Target, methylmalonyl-CoA epimerase from Thermaceae: MRLHHVGIAVEDLEEAKARYLLLGFSPLAEGEVAAQGVRVAMLRGEGETLLELLAPLGPDTPVGRFLERRGPGLHHLAFATGQIEEDLARLKAEGAKLIDEVPRPGFGGHRVAFLHPAFGLGVLWELVEA

Starting nanobody, numbered sequentially: QVQLVETGGGLVQTGGSLRLSCKASGRTYNTVDLGWFRQAPGKERDFVAKIRVYNGRTTYADSVKGRFTISRDNASNMVYLLMNNLKPEDTAVYYCAAEVDYPSPYDTYTSYIYWGQGTQVTVSS

Structure prediction before any mutation:
Amino acid sequence: MRLHHVGIAVEDLEEAKARYLLLGFSPLAEGEVAAQGVRVAMLRGEGETLLELLAPLGPDTPVGRFLERRGPGLHHLAFATGQIEEDLARLKAEGAKLIDEVPRPGFGGHRVAFLHPAFGLGVLWELVEA
Amino acid sequence: QVQLVETGGGLVQTGGSLRLSCKASGRTYNTVDLGWFRQAPGKERDFVAKIRVYNGRTTYADSVKGRFTISRDNASNMVYLLMNNLKPEDTAVYYCAAEVDYPSPYDTYTSYIYWGQGTQVTVSS
Repeated sequence: MRLHHVGIAVEDLEEAKARYLLLGFSPLAEGEVAAQGVRVAMLRGEGETLLELLAPLGPDTPVGRFLERRGPGLHHLAFATGQIEEDLARLKAEGAKLIDEVPRPGFGGHRVAFLHPAFGLGVLWELVEA
Repeated sequence: QVQLVETGGGLVQTGGSLRLSCKASGRTYNTVDLGWFRQAPGKERDFVAKIRVYNGRTTYADSVKGRFTISRDNASNMVYLLMNNLKPEDTAVYYCAAEVDYPSPYDTYTSYIYWGQGTQVTVSS
């Protein structure tokens, strides 16, 4: 699988975007994912791997609780797949616990599924059908 | 996966002081809170104090506010409980505790509490 993006929880989306612009990242897309209670900015640099900045739409959201308990920083890693159902079934057979048993729409309408971070040794893993 | 070892318990007179120490080891990077609980004979385990790992914010039970101080040394992975003006009612086994949770993209959290084996504190009249 290819590393599709790195997800970063931030308190202030505009401040975070401005900081990553200093490293040569430029805006690719921005929008809300209502099901996750988050505003997302996708940034593109020189490589294929994107940065996904995640700002909470409110304190009582998953990213809002993440920020309250852990502070701003690395939130998840996302891996690109052309065969999301087959990869989920294979990882489950290898002992992964799925948060999403069935893929769901993510940012930009791509199908996604999260794995419980115990299998990622404390890191939240996302599969992205791309 | 987090191991906790307490030291510093003992016998002390009313009005005295003790400092408890806890060494945290193992896979500690998912720890959100470190803290202390206590259990007197025949009673349930009660919260005493905790410290939020990422920002150092402290929380105390009302019964110990102003008398007890929790602190943490990131370099040694130690957490401390300084207990001043001890009273007979503070007599208990004191347990170091770690709350570990995993990030979730949704409202579902899985959290675990890891416990030390405890250290006895006895406050005599």

All structures and binding effects here are computed predictions, not experimental findings.

## Mutant 1: P105W

Problem: The binder's Pro105, in CDR3, rests against target Ile99, Phe114 and Leu124. Does P105W improve binding, or is it a liability?

Solution: It is a predicted liability, so proline stays. The mutant cannot be placed reliably on the target. Tryptophan may be too bulky here, or the loop may need proline's rigidity.

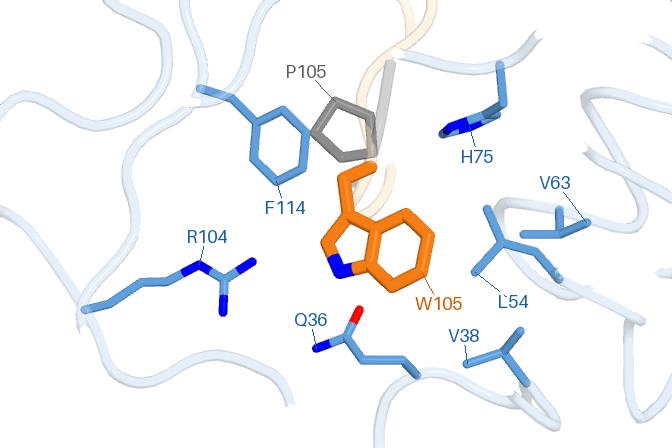
P105W near target Gln36, Arg104 and Phe114, with the old side chain gray, the new one orange and target residues blue. Throughout, dashed lines are the polar contacts of just the one model drawn; the text goes by what most predictions agree on, which may be fewer bonds.

## Mutant 2: P103F and D107Y

Problem: In CDR3, Pro103 touches target Phe66, and Asp107 forms a salt bridge with target Arg65. Does the version with P103F and D107Y bind better than the start?

Solution: Yes, predicted binding improves, and both edits are kept. Phe103 lies against target Arg65, Phe66, Arg69 and Arg70, while Tyr107 meets target Gly37, Thr61 and Pro62. The rings probably cover enough surface to outweigh the lost salt bridge, though neither edit can be credited alone.

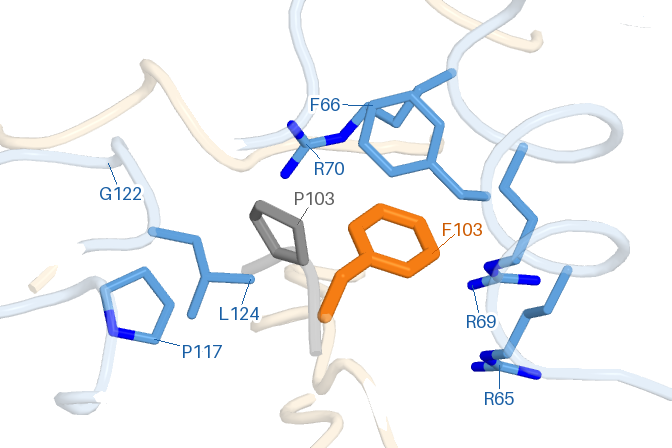
P103F beside target Arg65, Phe66, Arg69 and Arg70.

## Mutant 3: Y54G and P105S

Problem: Tyr54 in CDR2 lies along target Arg69, Arg70 and Gly71, while the binder's Pro105 now touches target Gln36, Phe114 and Leu124. How do Y54G and P105S affect binding?

Solution: Very negatively, the prediction says, and both are dropped. No dependable binding arrangement emerges. Removing two rings may cost both packing and loop stiffness, but the edits' effects cannot be separated.

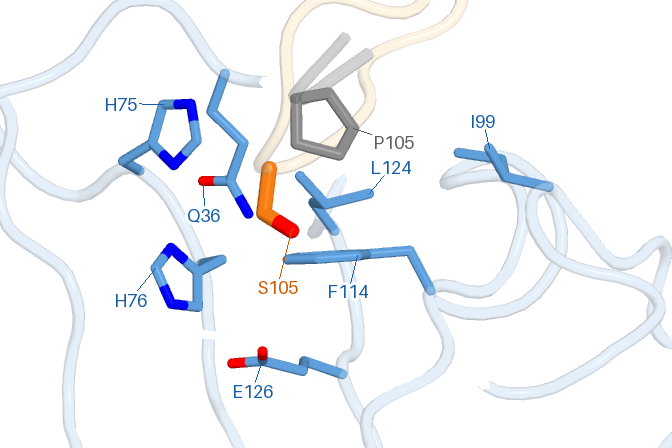
P105S, overlaid on the earlier design's pose, near target Gln36, Phe114 and Leu124.

## Mutant 4: P105I

Problem: P105I replaces only the CDR3 proline that meets target Gln36, Phe114 and Leu124. In which direction does binding move?

Solution: Sharply downward in the prediction, so proline remains. Of those partners isoleucine keeps only Phe114, and the binder's Tyr107 loses target Thr61 and Pro62. Proline seems to shape the loop in a way that hydrophobic character alone cannot.

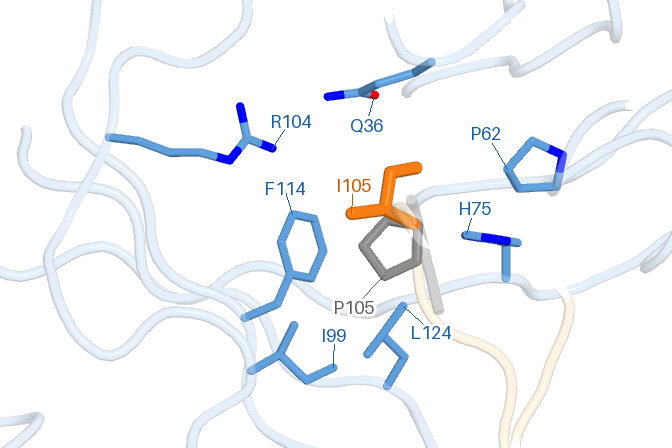
P105I among target Gln36, Ile99, Phe114 and Leu124.

## Mutant 5: Y106T and Y107F

Problem: In CDR3, Tyr106 contacts target Gln36, Ile99, Arg104 and Phe114 and hydrogen-bonds to target Asp100. Its neighbor Tyr107 touches target Gly37, Thr61 and Pro62. After Y106T and Y107F, does the binder attach better?

Solution: No, it is expected to attach far less well, and neither edit is kept. Its placement becomes uncertain. Threonine probably cannot span the surface Tyr106 covers, although losing the Tyr107 hydroxyl could also matter.

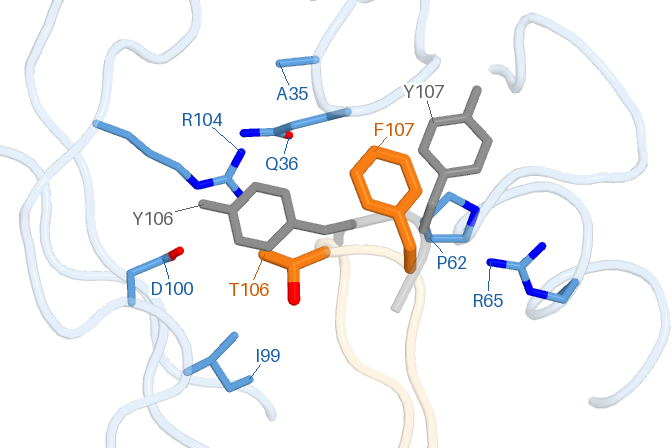
Y106T and Y107F near target Gln36, Pro62, Asp100 and Arg104.

## Mutant 6: T110Y

Problem: Thr110 in CDR3 makes no lasting contact with the target. Is T110Y a help or a liability?

Solution: It improves modelled binding and joins the best design so far. Tyr110 reaches target Ile99 and His116. The larger side chain likely adds packing across a gap that threonine cannot bridge.

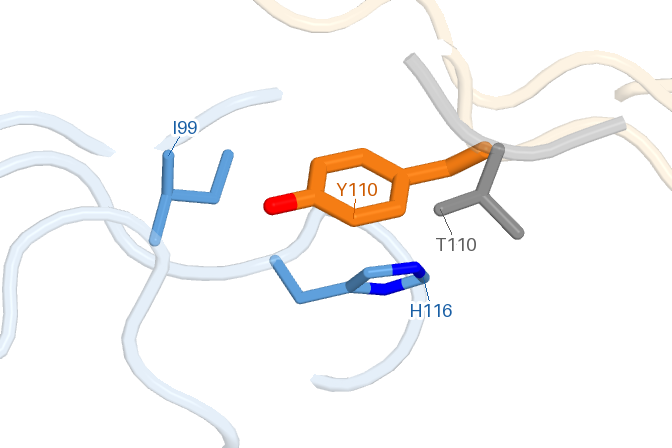
T110Y with target Ile99 and His116.

## Mutant 7: Y54A

Problem: The CDR2 residue Tyr54 covers target Arg69, Arg70 and Gly71. Compared with the best design so far, does the Y54A version bind better?

Solution: No, predicted binding declines steeply, and tyrosine stays. The model finds no trustworthy fit. A methyl group presumably cannot replace a flat ring lying along the target's arginines.

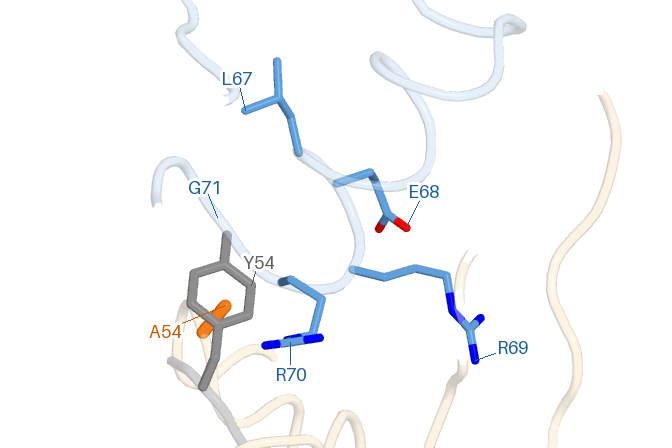
Y54A beside target Arg69, Arg70 and Gly71.

## Mutant 8: E99L

Problem: The binder's Glu99, in CDR3, forms a salt bridge with target Arg69. How would you describe the impact of E99L?

Solution: Strongly negative, as modelled, so it is discarded. Leucine only grazes Arg69, and the binder's Tyr29 loses target Leu121 and Gly122. A new hydrogen bond from binder Asn30 to target Arg70 apparently cannot make up for the missing charge pair.

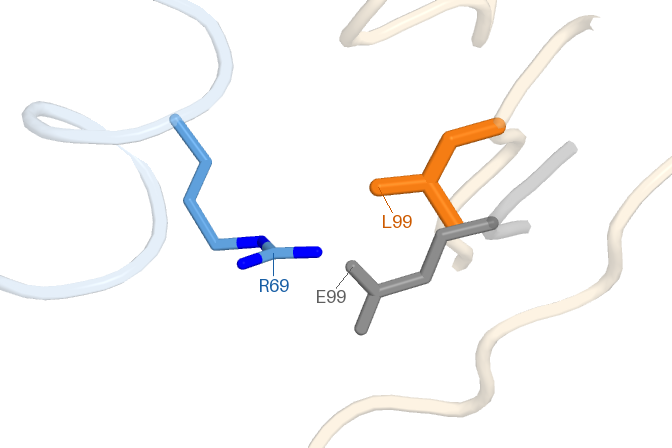
E99L next to target Arg69.

## Mutant 9: Y107G

Problem: Tyr107 in CDR3 leans on target Thr61 and Pro62. Which way does binding shift with Y107G?

Solution: Downward: computed binding deteriorates greatly, and the edit is dropped. Glycine merely brushes target Pro62 and Arg65. Binder Asp101 also loses a salt bridge to target Arg65, and binder Tyr110 leaves target Ile99, suggesting that the ring at 107 steadies the surrounding loop.

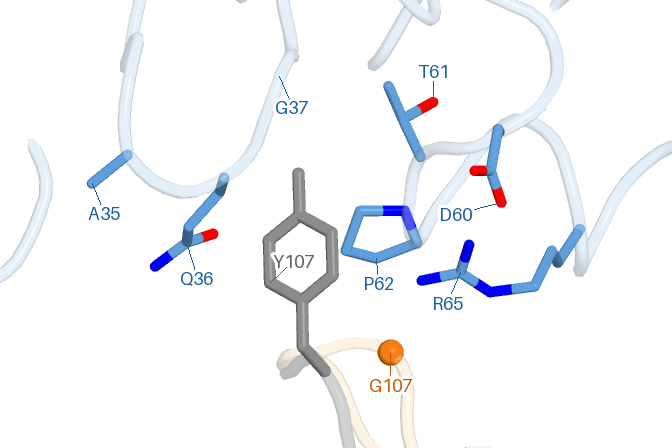
Y107G near target Thr61, Pro62 and Arg65.

## Mutant 10: Y107R

Problem: Y107R puts a long, charged side chain in place of the same ring on target Thr61 and Pro62. Does the binder attach better than before?

Solution: No, predicted attachment is much poorer, so Tyr107 remains. Arginine hardly reaches Pro62, and the bridge from binder Asp101 to target Arg65 is lost again. Length seems no substitute for ring packing, and positive charge may be unwelcome near Arg65.

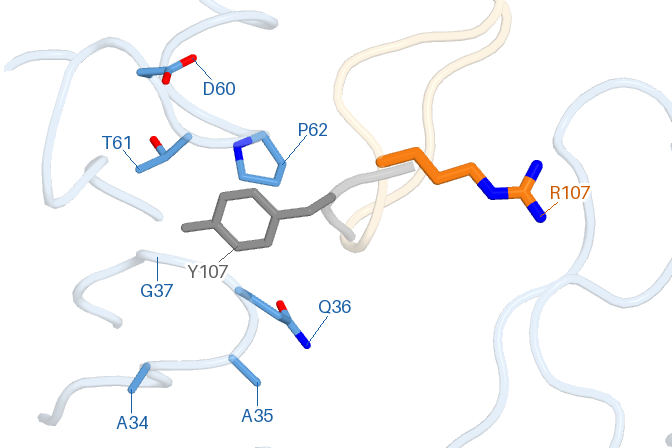
Y107R near target Asp60, Thr61 and Pro62.

## Mutant 11: Y109D

Problem: Tyr109 in CDR3 sits against target Arg65. Does Y109D improve binding or hinder it?

Solution: It improves predicted binding and is carried forward. Asp109 forms a salt bridge with that arginine. From this position, an opposite charge appears to suit Arg65 better than an aromatic face does.

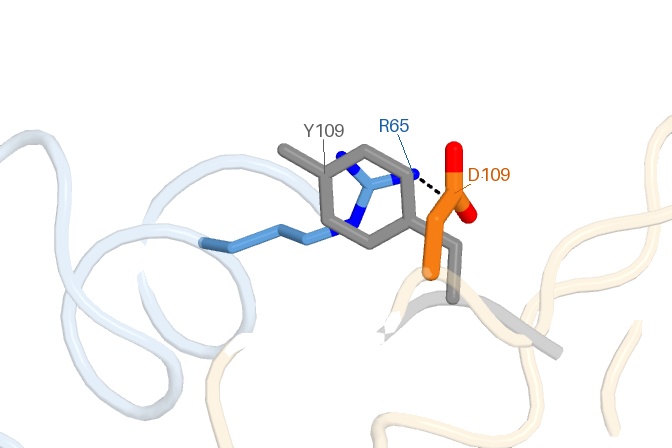
Y109D beside target Arg65.

## Mutant 12: R57K

Problem: Arg57 in CDR2 makes a salt bridge with target Glu68. Does the R57K version improve on the best design so far?

Solution: No, computed binding is on a par, and arginine stays. Lysine keeps the charge but makes no consistent target contact, so this bridge probably contributes little.

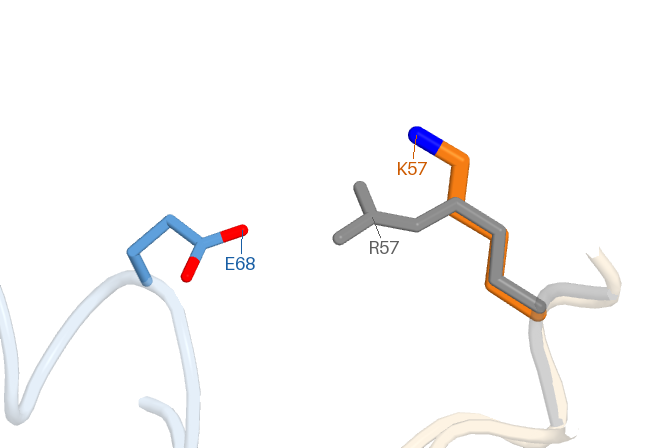
R57K with target Glu68.

## Mutant 13: L34M and R57K

Problem: Leu34 in CDR1 has no stable target contact, while binder Arg57 pairs with target Glu68. What is the impact of L34M together with R57K?

Solution: Negligible, by prediction, and neither is adopted. Neither new residue holds a contact with the target, consistent with conservative swaps at positions that bear little load.

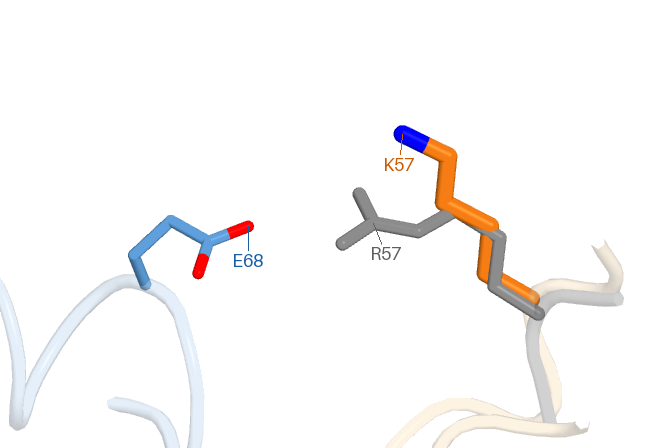
The R57K edit of this pair, near target Glu68.

## Mutant 14: V32E and Y106V

Problem: Val32 in CDR1 touches target Arg69. Binder Tyr106 nestles against target Ala35, Gln36, Ile99 and Phe114 and hydrogen-bonds to target Asp100 and Arg104. In which direction do V32E and Y106V take binding?

Solution: Far downward, as computed, and both are rejected. No reliable complex emerges. Valine lacks tyrosine's reach and hydroxyl, a plausible cause, but Glu32 might also crowd the binder's acids already around target Arg69.

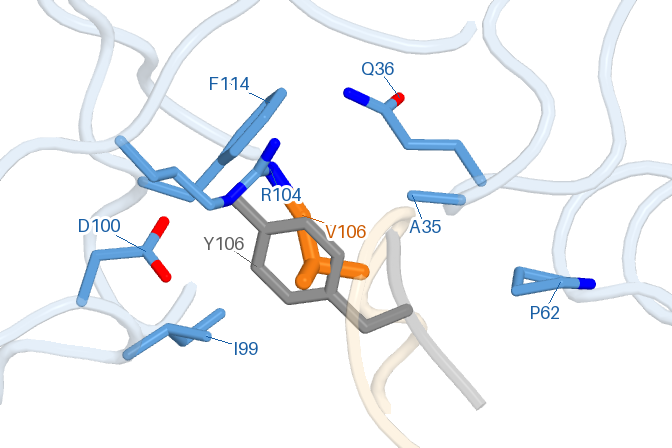
Y106V among target Gln36, Ile99, Asp100, Arg104 and Phe114.

## Mutant 15: T108D

Problem: Thr108 in CDR3 has no regular partner on the target. After T108D, does the binder attach better?

Solution: No, it is predicted to attach far less well, so threonine stays. Asp108 does form a salt bridge with target Arg65, but binder Asp101 and Phe103 lose their contacts with that arginine, and binder Tyr106 loses target Ile99. The added acid may draw Arg65 out of a more useful arrangement.

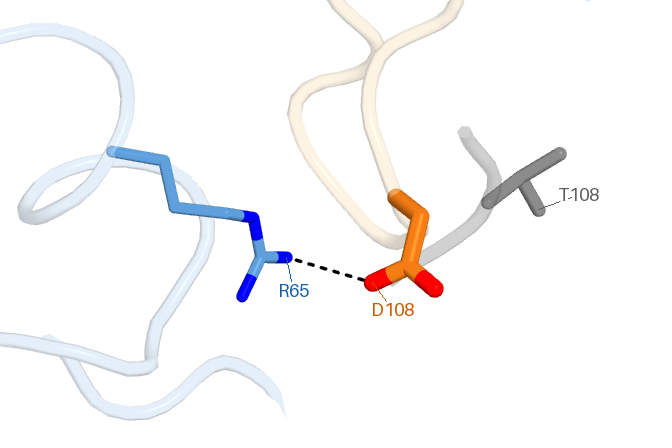
T108D next to target Arg65.

## Mutant 16: Y54G and Y107L

Problem: Binder Tyr54 rests on target Arg69, Arg70 and Gly71, and binder Tyr107 on target Thr61 and Pro62. Are Y54G and Y107L an improvement or a liability?

Solution: They are a severe predicted liability, and both tyrosines stay. The binder's position is left unresolved. The result fits the earlier cost of removing either ring, though leucine's own effect is unknown.

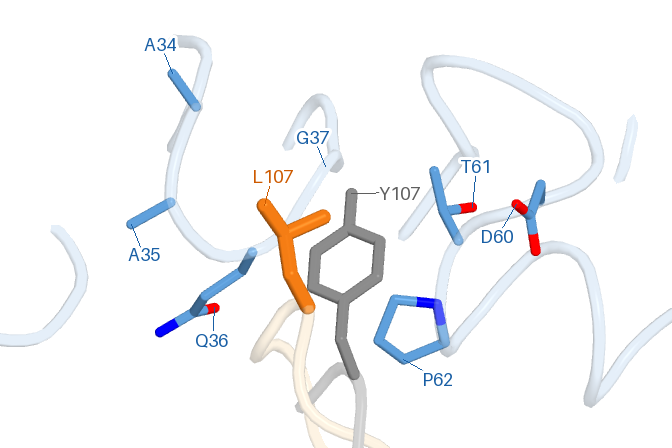
Y107L near target Gly37, Thr61 and Pro62.

## Mutant 17: Y54F

Problem: Y54F removes just the hydroxyl from the CDR2 ring on target Arg69, Arg70 and Gly71. Does this version bind better than the best design so far?

Solution: No, modelled binding is about level, so tyrosine is retained. Phenylalanine keeps the same partners. Taken with Y54A, this suggests that the ring matters and the hydroxyl is dispensable.

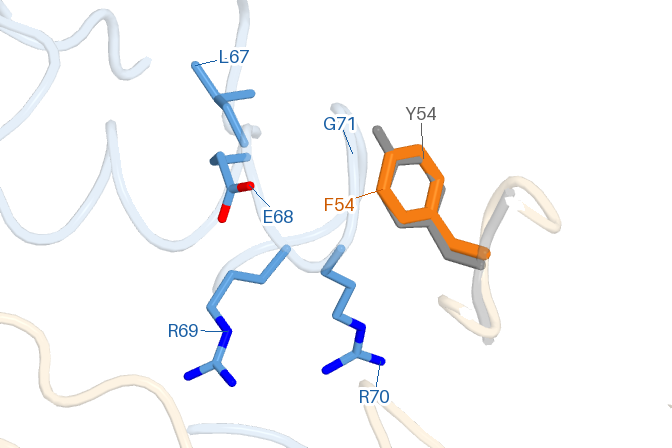
Y54F beside target Arg69, Arg70 and Gly71.

## What the predictions favor

The best design overall carries P103F, D107Y, Y109D and T110Y, and is predicted to bind far better than the start, with a confidently modelled interface.

Final design: QVQLVETGGGLVQTGGSLRLSCKASGRTYNTVDLGWFRQAPGKERDFVAKIRVYNGRTTYADSVKGRFTISRDNASNMVYLLMNNLKPEDTAVYYCAAEVDYFSPYYTDYSYIYWGQGTQVTVSS

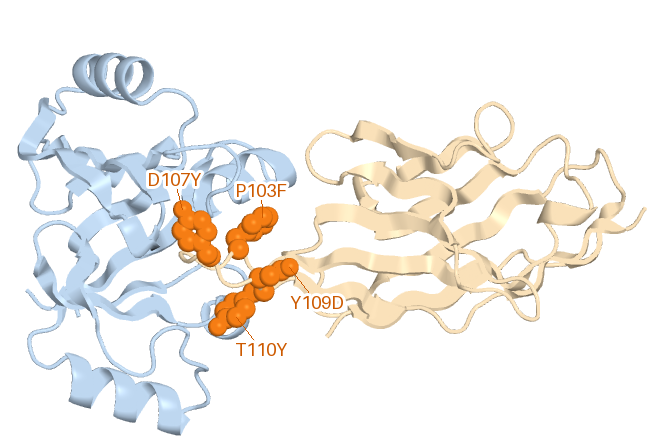
The whole final complex, with the target pale blue, the binder pale orange and side chains that differ from the start as orange spheres.

The predictions favor an interface built largely on aromatic residues in CDR3. Binder Phe103 covers target Phe66 and the nearby arginines, binder Tyr107 meets target Thr61 and Pro62, and binder Tyr110 reaches target Ile99 and His116. Binder Tyr106 combines broad packing with hydrogen bonds to target Asp100 and Arg104, though it is only ever changed alongside another edit. The binder also does best with proline at 105 and, in CDR2, either tyrosine or phenylalanine at 54.

Well-placed acids are favored too: binder Glu99 facing target Arg69, Asp109 facing target Arg65, and Asp101 bridging both. The binder's position 57 tolerates arginine or lysine. The predictions argue against stripping the rings from 54 or 107, replacing Pro105, making position 99 hydrophobic, or adding an acid at 108, where a new salt bridge comes at the expense of existing contacts.